# Nanobody variants against an ATP-cone domain

The target is an ATP-cone domain-containing protein from an Oscillospiraceae bacterium.

Target sequence: MRIIKRSGQNEKFSLNKLRLSVTYASDRSGKPLNKGDLDVVVSEIMQIIGNRDSIKSVHIKMITAGVLYVLGFREISKQYSDFKV

Starting nanobody, numbered sequentially: QVQLVESGGGLVQAGGSLRLSCAVSGRTSSILFMGWFRQAPGKEREFVATILTYSGRILYADSVKGRFTISRDTAKNMVFLQMNSLKIEDTALYYCAVLVIDLDLPDDETGLPLYWGQGTQVTVSS

Predicted complex (target, then binder):
């Protein structure tokens, strides 16, 4: 699966890069995710993304922030959405 | 645009039951989750229950587990909250909420596209 950035640049989707981005926002929040919660967050994001050939980077950011918000990690959701797309 | 209309609120005695309904209309093809929040006077809005539509995962606040049941009717784009064993502490304005992200549209929008209804009042008396 490919990530399409606002610049039009393509890059390969990386599950590890997604996990690291959530971990970074989580560490800045003051109530970081444990491993189990991180796994649930990532699992929900991956089910929404599904088997797409490509996805826009802004949509991954919105999905991630949305999943964090709904699962009760509102401060982490806010920290995540503060990153520019 | 998305519009949400809540119904089913009212006055009920402690120990009683109510069923809230939320009809979701408009552009509903890409709903990521549907849920209920509530706000009591002088308090912040709090999470009650949600369904994540892609996984089917259901989440409840600890304060309502075992008493409230969230469900949906996918064909009618409706979400419901069955509230049993109501307590005085459940008195609040109950809001339906949805998150809609259309992955096929241009990326002109930012922020969380979270839509809220106007709320329906639930009052529990002793």
């Amino acid at each position: 699966m490919r990530i399409i950035k606002r610049s039009g640049q393509n890059e390969k989707f990386s599950l590890n890069k997604l996990r690291l981005s959530v971990t970074y926002a989580s560490d800045r929040s003051g109530k970081p995710l444990n491993k189990g919660d991180l796994d649930v967050v990532v699992s929900e994001i991956m089910q929404i993304i599904g088997n797409r050939d490509s996805i826009k980077s802004v949509h991954i950011k919105m999905i991630t922030a949305g999943v964090l918000y709904v699962l009760g990690f509102r401060e982490i959701s806010k920290q995540y959405s503060d990153f520019k797309v | 645009q998305v519009q949400l209309v809540e119904s089913g609120g009212g006055l009920v005695q402690a120990g009683g039951s109510l069923r809230l309904s939320c009809a979701v209309s408009g552009r509903t093809s890409s709903i990521l989750f549907m849920g209920w929040f509530r706000q009591a006077p002088g308090k912040e809005r709090e999470f009650v229950a949600t369904i994540l539509t892609y996984s089917g995962r259901i989440l409840y606040a600890d304060s309502v587990k075992g008493r409230f049941t969230i469900s949906r009717d996918t064909a009618k784009n409706m979400v419901f909250l069955q509230m049993n064993s109501l307590k005085i502490e459940d008195t609040a304005l109950y809001y339906c909420a949805v998150l809609v992200i259309d992955l096929d549209l241009p990326d002109d929008e930012t922020g969380l596209p979270l839509y809220w209804g106007q709320g329906t009042q639930v009052t529990v008396s002793s």

All structures and binding outcomes here are computed predictions, not measurements.

## Variant 1

Changing the binder's leucine 52 to arginine (CDR2) and aspartate 107 to glutamate (CDR3) outperforms the starting design in silico. Arg52 gives up leucine's contact with target Val70 but forms a salt bridge with target Glu44. The longer Glu107 keeps touching target Val58 and reaches target Arg6. Either charge pair could explain the gain. Both edits carry forward into the template, the best design so far.

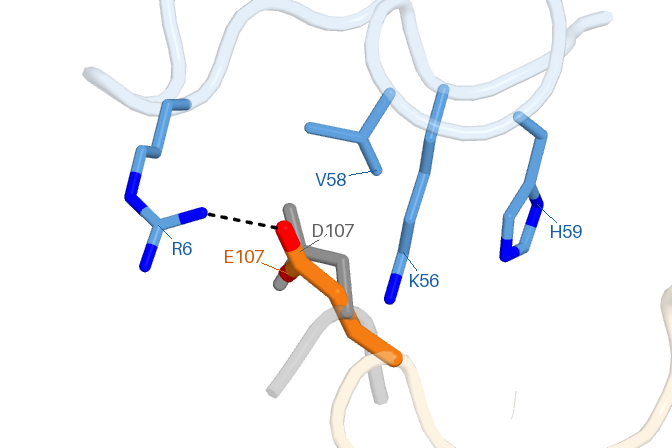
Aspartate 107 to glutamate near target Arg6 and Val58, with the old side chain gray, the new one orange and target residues blue. The close-ups each come from a single predicted structure, whose polar contacts are dashed; only those that persist from model to model count as bonds in the text.

## Variant 2

Phenylalanine 33 to glycine, arginine 52 to threonine and leucine 103 to valine together are predicted to be very harmful. No reliable complex emerges. In the template, CDR1's Phe33 rests on target Glu44, Val70 and Leu71, and Leu103 on target Arg52, His59 and Ile63. Shrinking both while removing a salt bridge probably strips away too much interface.

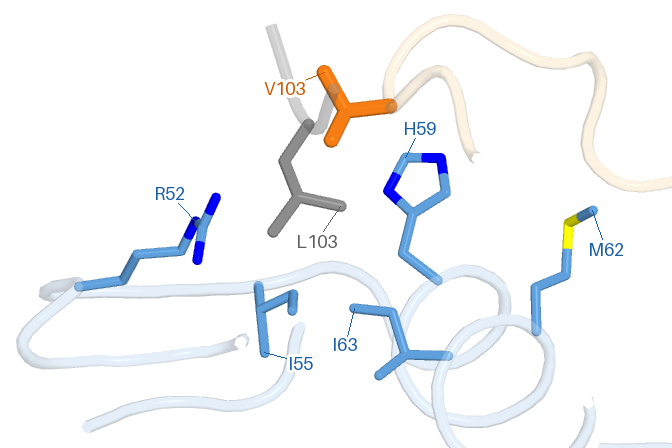
Leucine 103 to valine beside target Arg52, His59 and Ile63.

## Variant 3

With arginine 57 to lysine, leucine 103 to phenylalanine and glycine 111 to aspartate, the nanobody is predicted to bind more weakly. Phe103 adds contact with target Ile55, while Asp111 only grazes the target. Lys57 keeps the positive charge but loses arginine's salt bridge to target Glu44, a plausible source of the setback.

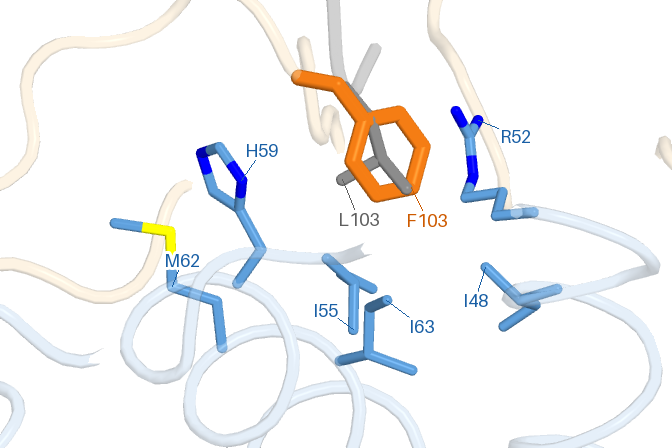
Leucine 103 to phenylalanine among target Ile55, His59 and Ile63.

## Variant 4

Combining phenylalanine 33 to valine, glycine 111 to tryptophan and proline 113 to tryptophan underperforms badly in silico. The placement is too uncertain to read contacts. Valine may fall short of target Val70 and Leu71, and the tryptophans may crowd target Met62, which Pro113 normally lies against.

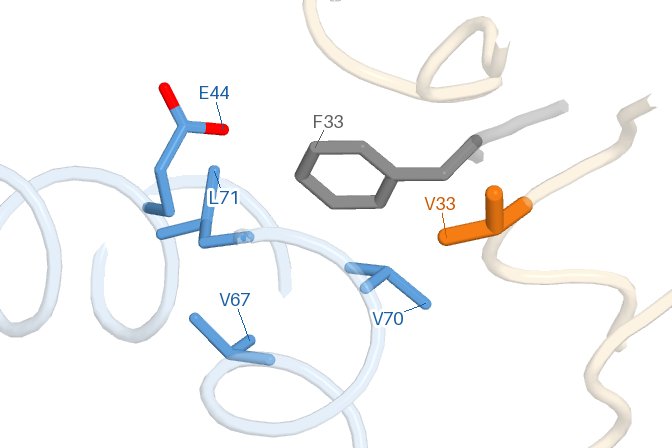
Phenylalanine 33 to valine near target Val70 and Leu71.

## Variant 5

Phenylalanine 33 to tyrosine, isoleucine 101 to alanine and proline 113 to tryptophan are expected to make a much weaker binder. No dependable binding mode appears. The template's Ile101 covers target Ile48, Met62 and Ile63, a hydrophobic patch that alanine likely leaves unfilled, though the other edits may share the blame.

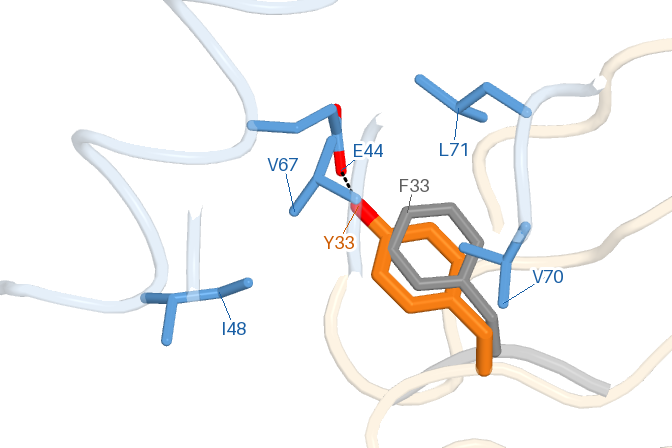
Phenylalanine 33 to tyrosine beside target Glu44, Val70 and Leu71.

## Variant 6

Changing arginine 52 to tyrosine and tyrosine 54 to valine is predicted to be very harmful. Tyr52 lies against target Glu44 and Ile48 but cannot form a salt bridge, and position 54 stays marginal. The binder's Phe33 also loses target Glu44 and Leu71, and its framework Glu44 parts from target Arg74, suggesting that the disturbance spreads.

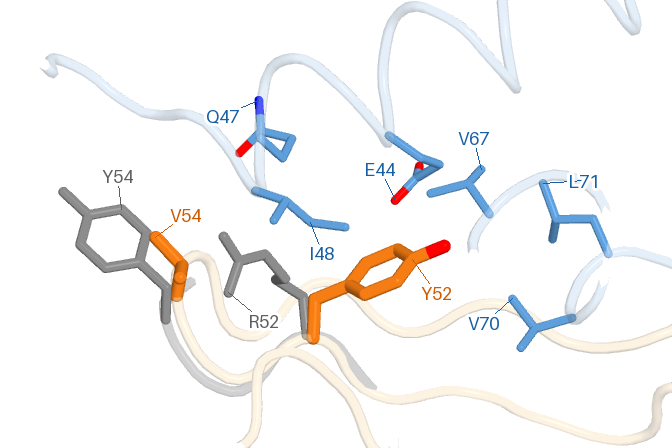
Arginine 52 to tyrosine and tyrosine 54 to valine near target Glu44, Gln47 and Ile48, with the old binder overlaid on the new pose.

## Variant 7

A variant with phenylalanine 33 to leucine, leucine 103 to methionine and aspartate 104 to phenylalanine is predicted to bind far more weakly. It finds no convincing pose. Positions 33 and 103 remain hydrophobic, so shape may matter, or the loss of Asp104's charge near target Arg52, though that contact is faint.

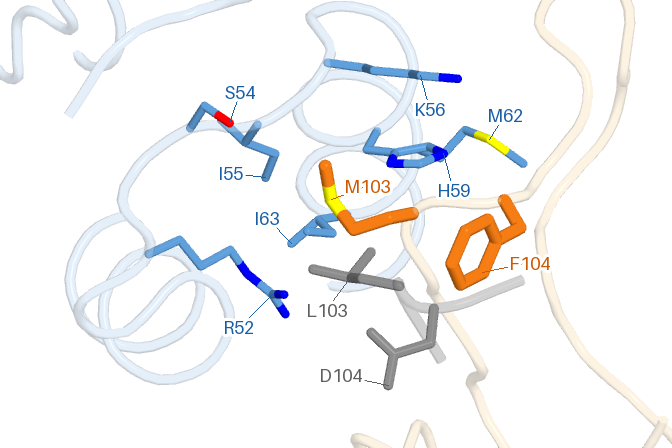
Leucine 103 to methionine and aspartate 104 to phenylalanine around target Arg52 and His59.

## Variant 8

Arginine 52 to asparagine, arginine 57 to valine and leucine 112 to glutamine together underperform the template in silico. Asn52 hydrogen-bonds to target Glu44 and Val57 merely brushes it, so neither salt bridge survives. Gln112 loses leucine's hold on target Ala65. Neutral polar groups appear to be poor substitutes here.

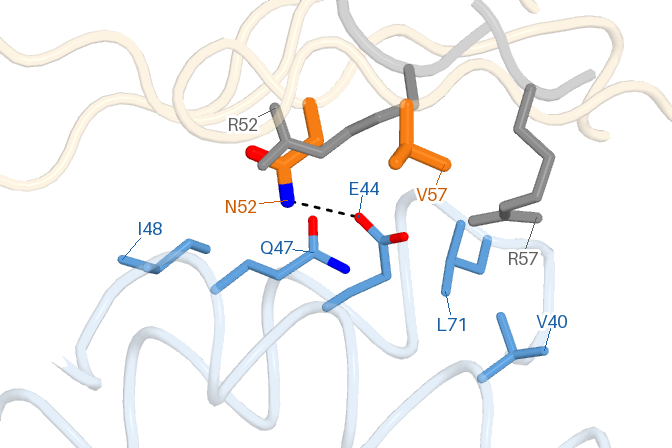
Arginine 52 to asparagine and arginine 57 to valine around target Glu44.

## Variant 9

Trimming leucine 59 to valine and leucine 99 to alanine is expected to give a weaker binder. Val59 still reaches target Leu71. Leu99 lies across target Gly66, Val67 and Val70, whereas alanine only skims Val70. Glycine leaves a helix surface open to a partner's side chain, so uncovering it is the likelier cost.

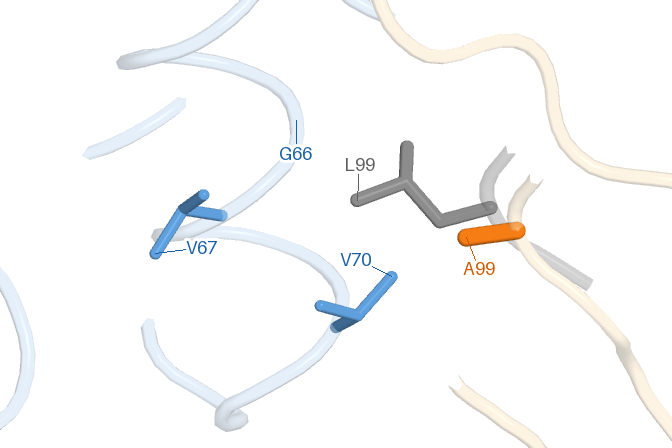
Leucine 99 to alanine facing target Gly66, Val67 and Val70.

## Variant 10

Aspartate 104 to glycine plus leucine 114 to aspartate is predicted to be very harmful. The complex cannot be placed with confidence. Aspartate is a poor replacement for a leucine resting on target Tyr69's ring, and glycine may loosen CDR3.

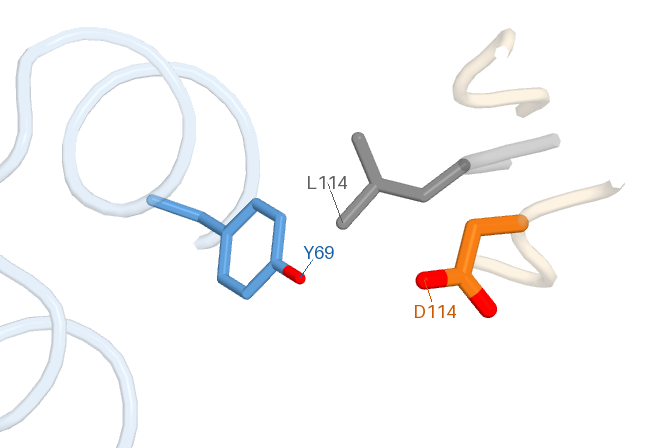
Leucine 114 to aspartate next to target Tyr69.

## Variant 11

With leucine 103 to phenylalanine, aspartate 104 to tyrosine and leucine 112 to asparagine, the nanobody underperforms by a wide margin in silico. No trustworthy pose results. Phe103 is accommodated in variant 3, so suspicion falls more on the lost charge at 104 or the polar group facing target Ala65.

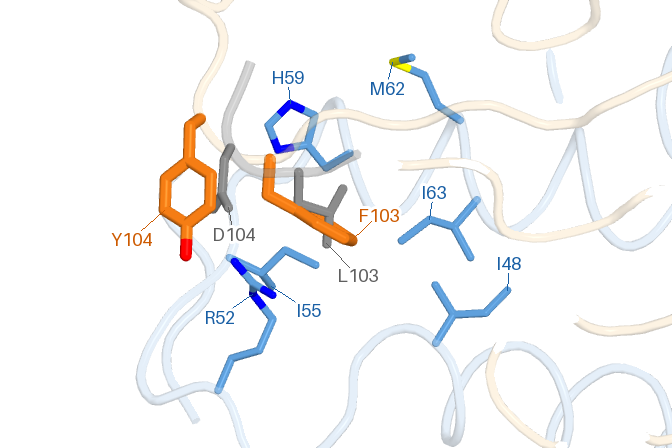
Leucine 103 to phenylalanine and aspartate 104 to tyrosine near target Arg52 and His59.

## Variant 12

Phenylalanine 33 to alanine, arginine 52 to lysine and isoleucine 101 to serine yield what is expected to be a far weaker binder. Its position on the target is unresolved. Lysine preserves the charge, but the small residues presumably uncover the hydrophobic patches around target Val70 and Ile63.

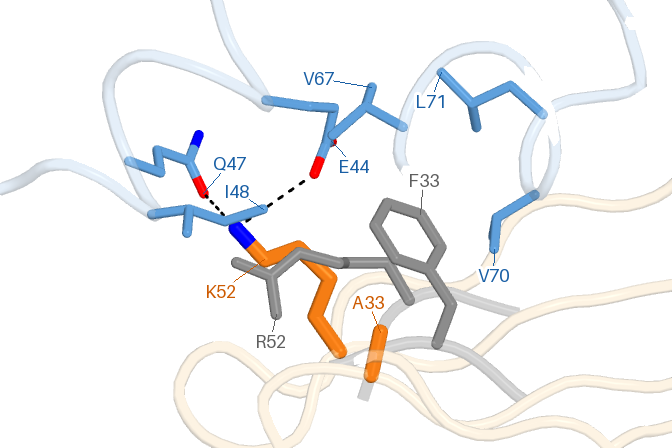
Arginine 52 to lysine and phenylalanine 33 to alanine near target Glu44 and Val70.

## Variant 13

Changing arginine 52 to isoleucine, isoleucine 101 to threonine and leucine 103 to methionine is predicted to be severely harmful. There are no reliable contacts to inspect. Isoleucine cannot pair with target Glu44's charge, and threonine brings a hydroxyl toward target Ile63, either of which could hurt.

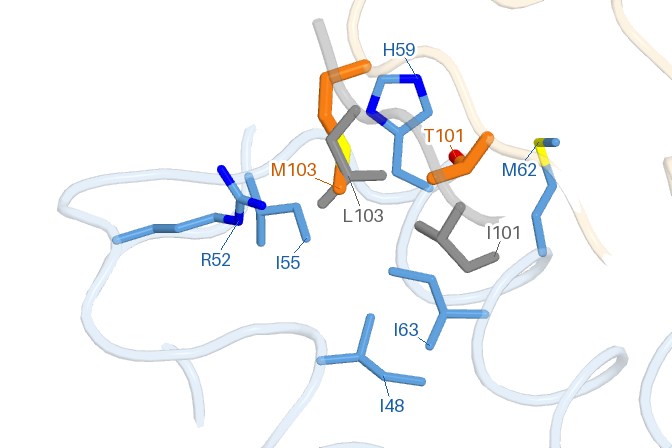
Leucine 103 to methionine and isoleucine 101 to threonine near target Met62 and Ile63.

## Variant 14

With leucine 59 to isoleucine, leucine 103 to phenylalanine and glutamate 107 to proline, the nanobody is predicted to bind more tightly. Phe103 keeps leucine's partners and adds target Ile48 and Ile55. Pro107 gives up the salt bridge to target Arg6 but nestles against target Val58, His59 and Met62, possibly stiffening CDR3. Ile59's contact is light, while framework Phe47 gains target Val70.

Broader packing plausibly explains the gain, though Phe103 also appears in variants 3 and 11, so no single edit earns the credit. This becomes the template.

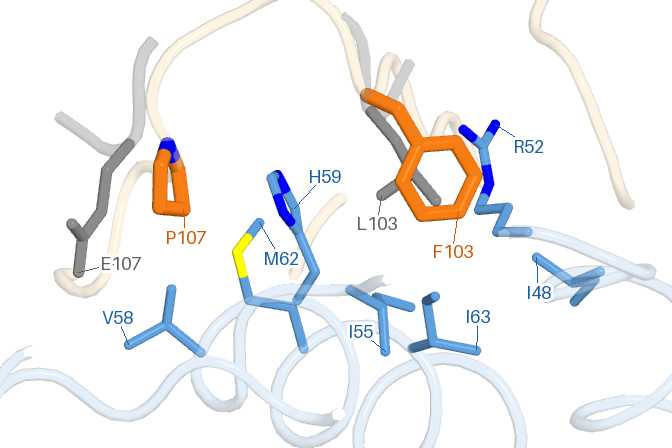
Leucine 103 to phenylalanine and glutamate 107 to proline against target Ile48, Ile55, Val58, His59 and Met62.

## Variant 15

Arginine 52 to tyrosine with leucine 114 to tyrosine underperforms the new template heavily in silico. No credible complex forms. As in variant 6, tyrosine removes a charged partner for target Glu44, and the bulkier Tyr114 may fit poorly against target Tyr69.

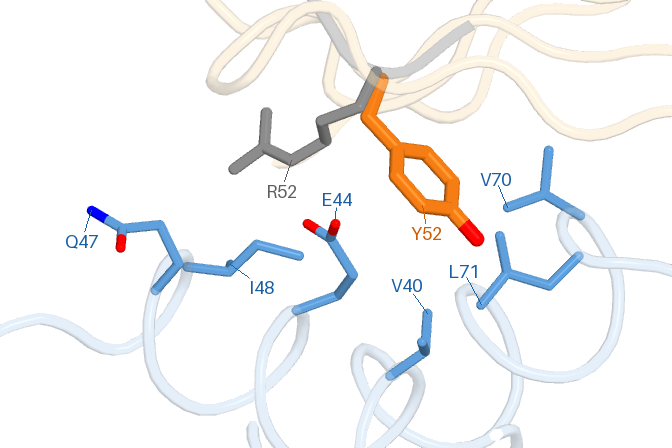
Arginine 52 to tyrosine near target Glu44, with the variant overlaid on the earlier design's pose.

## Variant 16

Phenylalanine 33 to tyrosine, arginine 52 to lysine and glutamate 109 to asparagine are predicted to be harmful together. Tyr33 keeps target Val70 and Leu71 and hydrogen-bonds to target Glu44. Lys52 retains the salt bridge and hydrogen-bonds to target Gln47. Asn109, however, loses glutamate's salt bridge to target Arg6 and its contact with target Val58. That loss, along with looser packing by binder Phe47 and Leu99, may outweigh the new bonds.

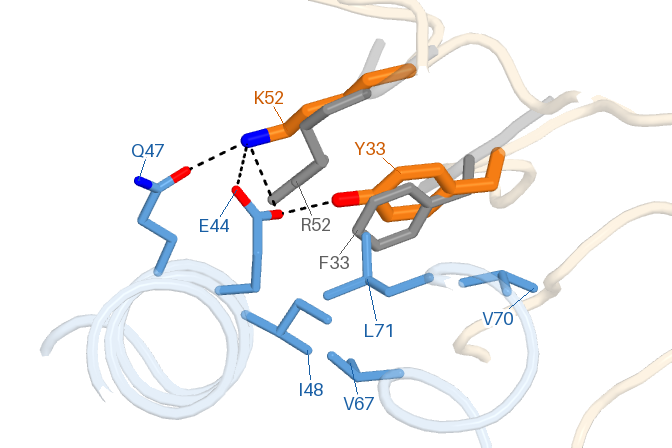
Phenylalanine 33 to tyrosine and arginine 52 to lysine around target Glu44 and Gln47.

## What the target wants

Variant 14 is the best overall, with Arg52, Ile59, Phe103 and Pro107 differing from the start. It far outperforms the starting design in silico, although its modelled interface is only moderately certain.

Final sequence: QVQLVESGGGLVQAGGSLRLSCAVSGRTSSILFMGWFRQAPGKEREFVATIRTYSGRIIYADSVKGRFTISRDTAKNMVFLQMNSLKIEDTALYYCAVLVIDFDLPPDETGLPLYWGQGTQVTVSS

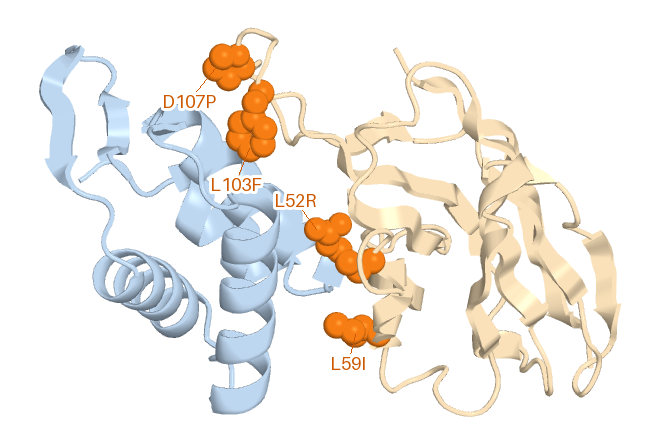
The final complex, with the target pale blue, the binder pale orange and side chains that differ from the start as orange spheres.

The predictions favor broad hydrophobic coverage of the target's helices: binder Phe33 and Phe47 on Val70 and Leu71, Leu99 over Gly66, Ile101 on Ile63, and Leu112 and Leu114 against Tyr69. They also favor an aromatic ring at 103 reaching target Ile48 and Ile55, alongside compact prolines at 107 and 113 on target Met62.

Around that core, the preferred design pairs charges: binder Arg52 and Arg57 with target Glu44, binder Glu109 with target Arg6, and binder Glu44 with target Arg74.

With the caveat that every edit is tested in combination, the predictions argue against shrinking positions 33, 99 or 101, putting polar residues at 101, 112 or 114, placing tryptophan at 113, or removing the charges at 52, 57, 104 or 109.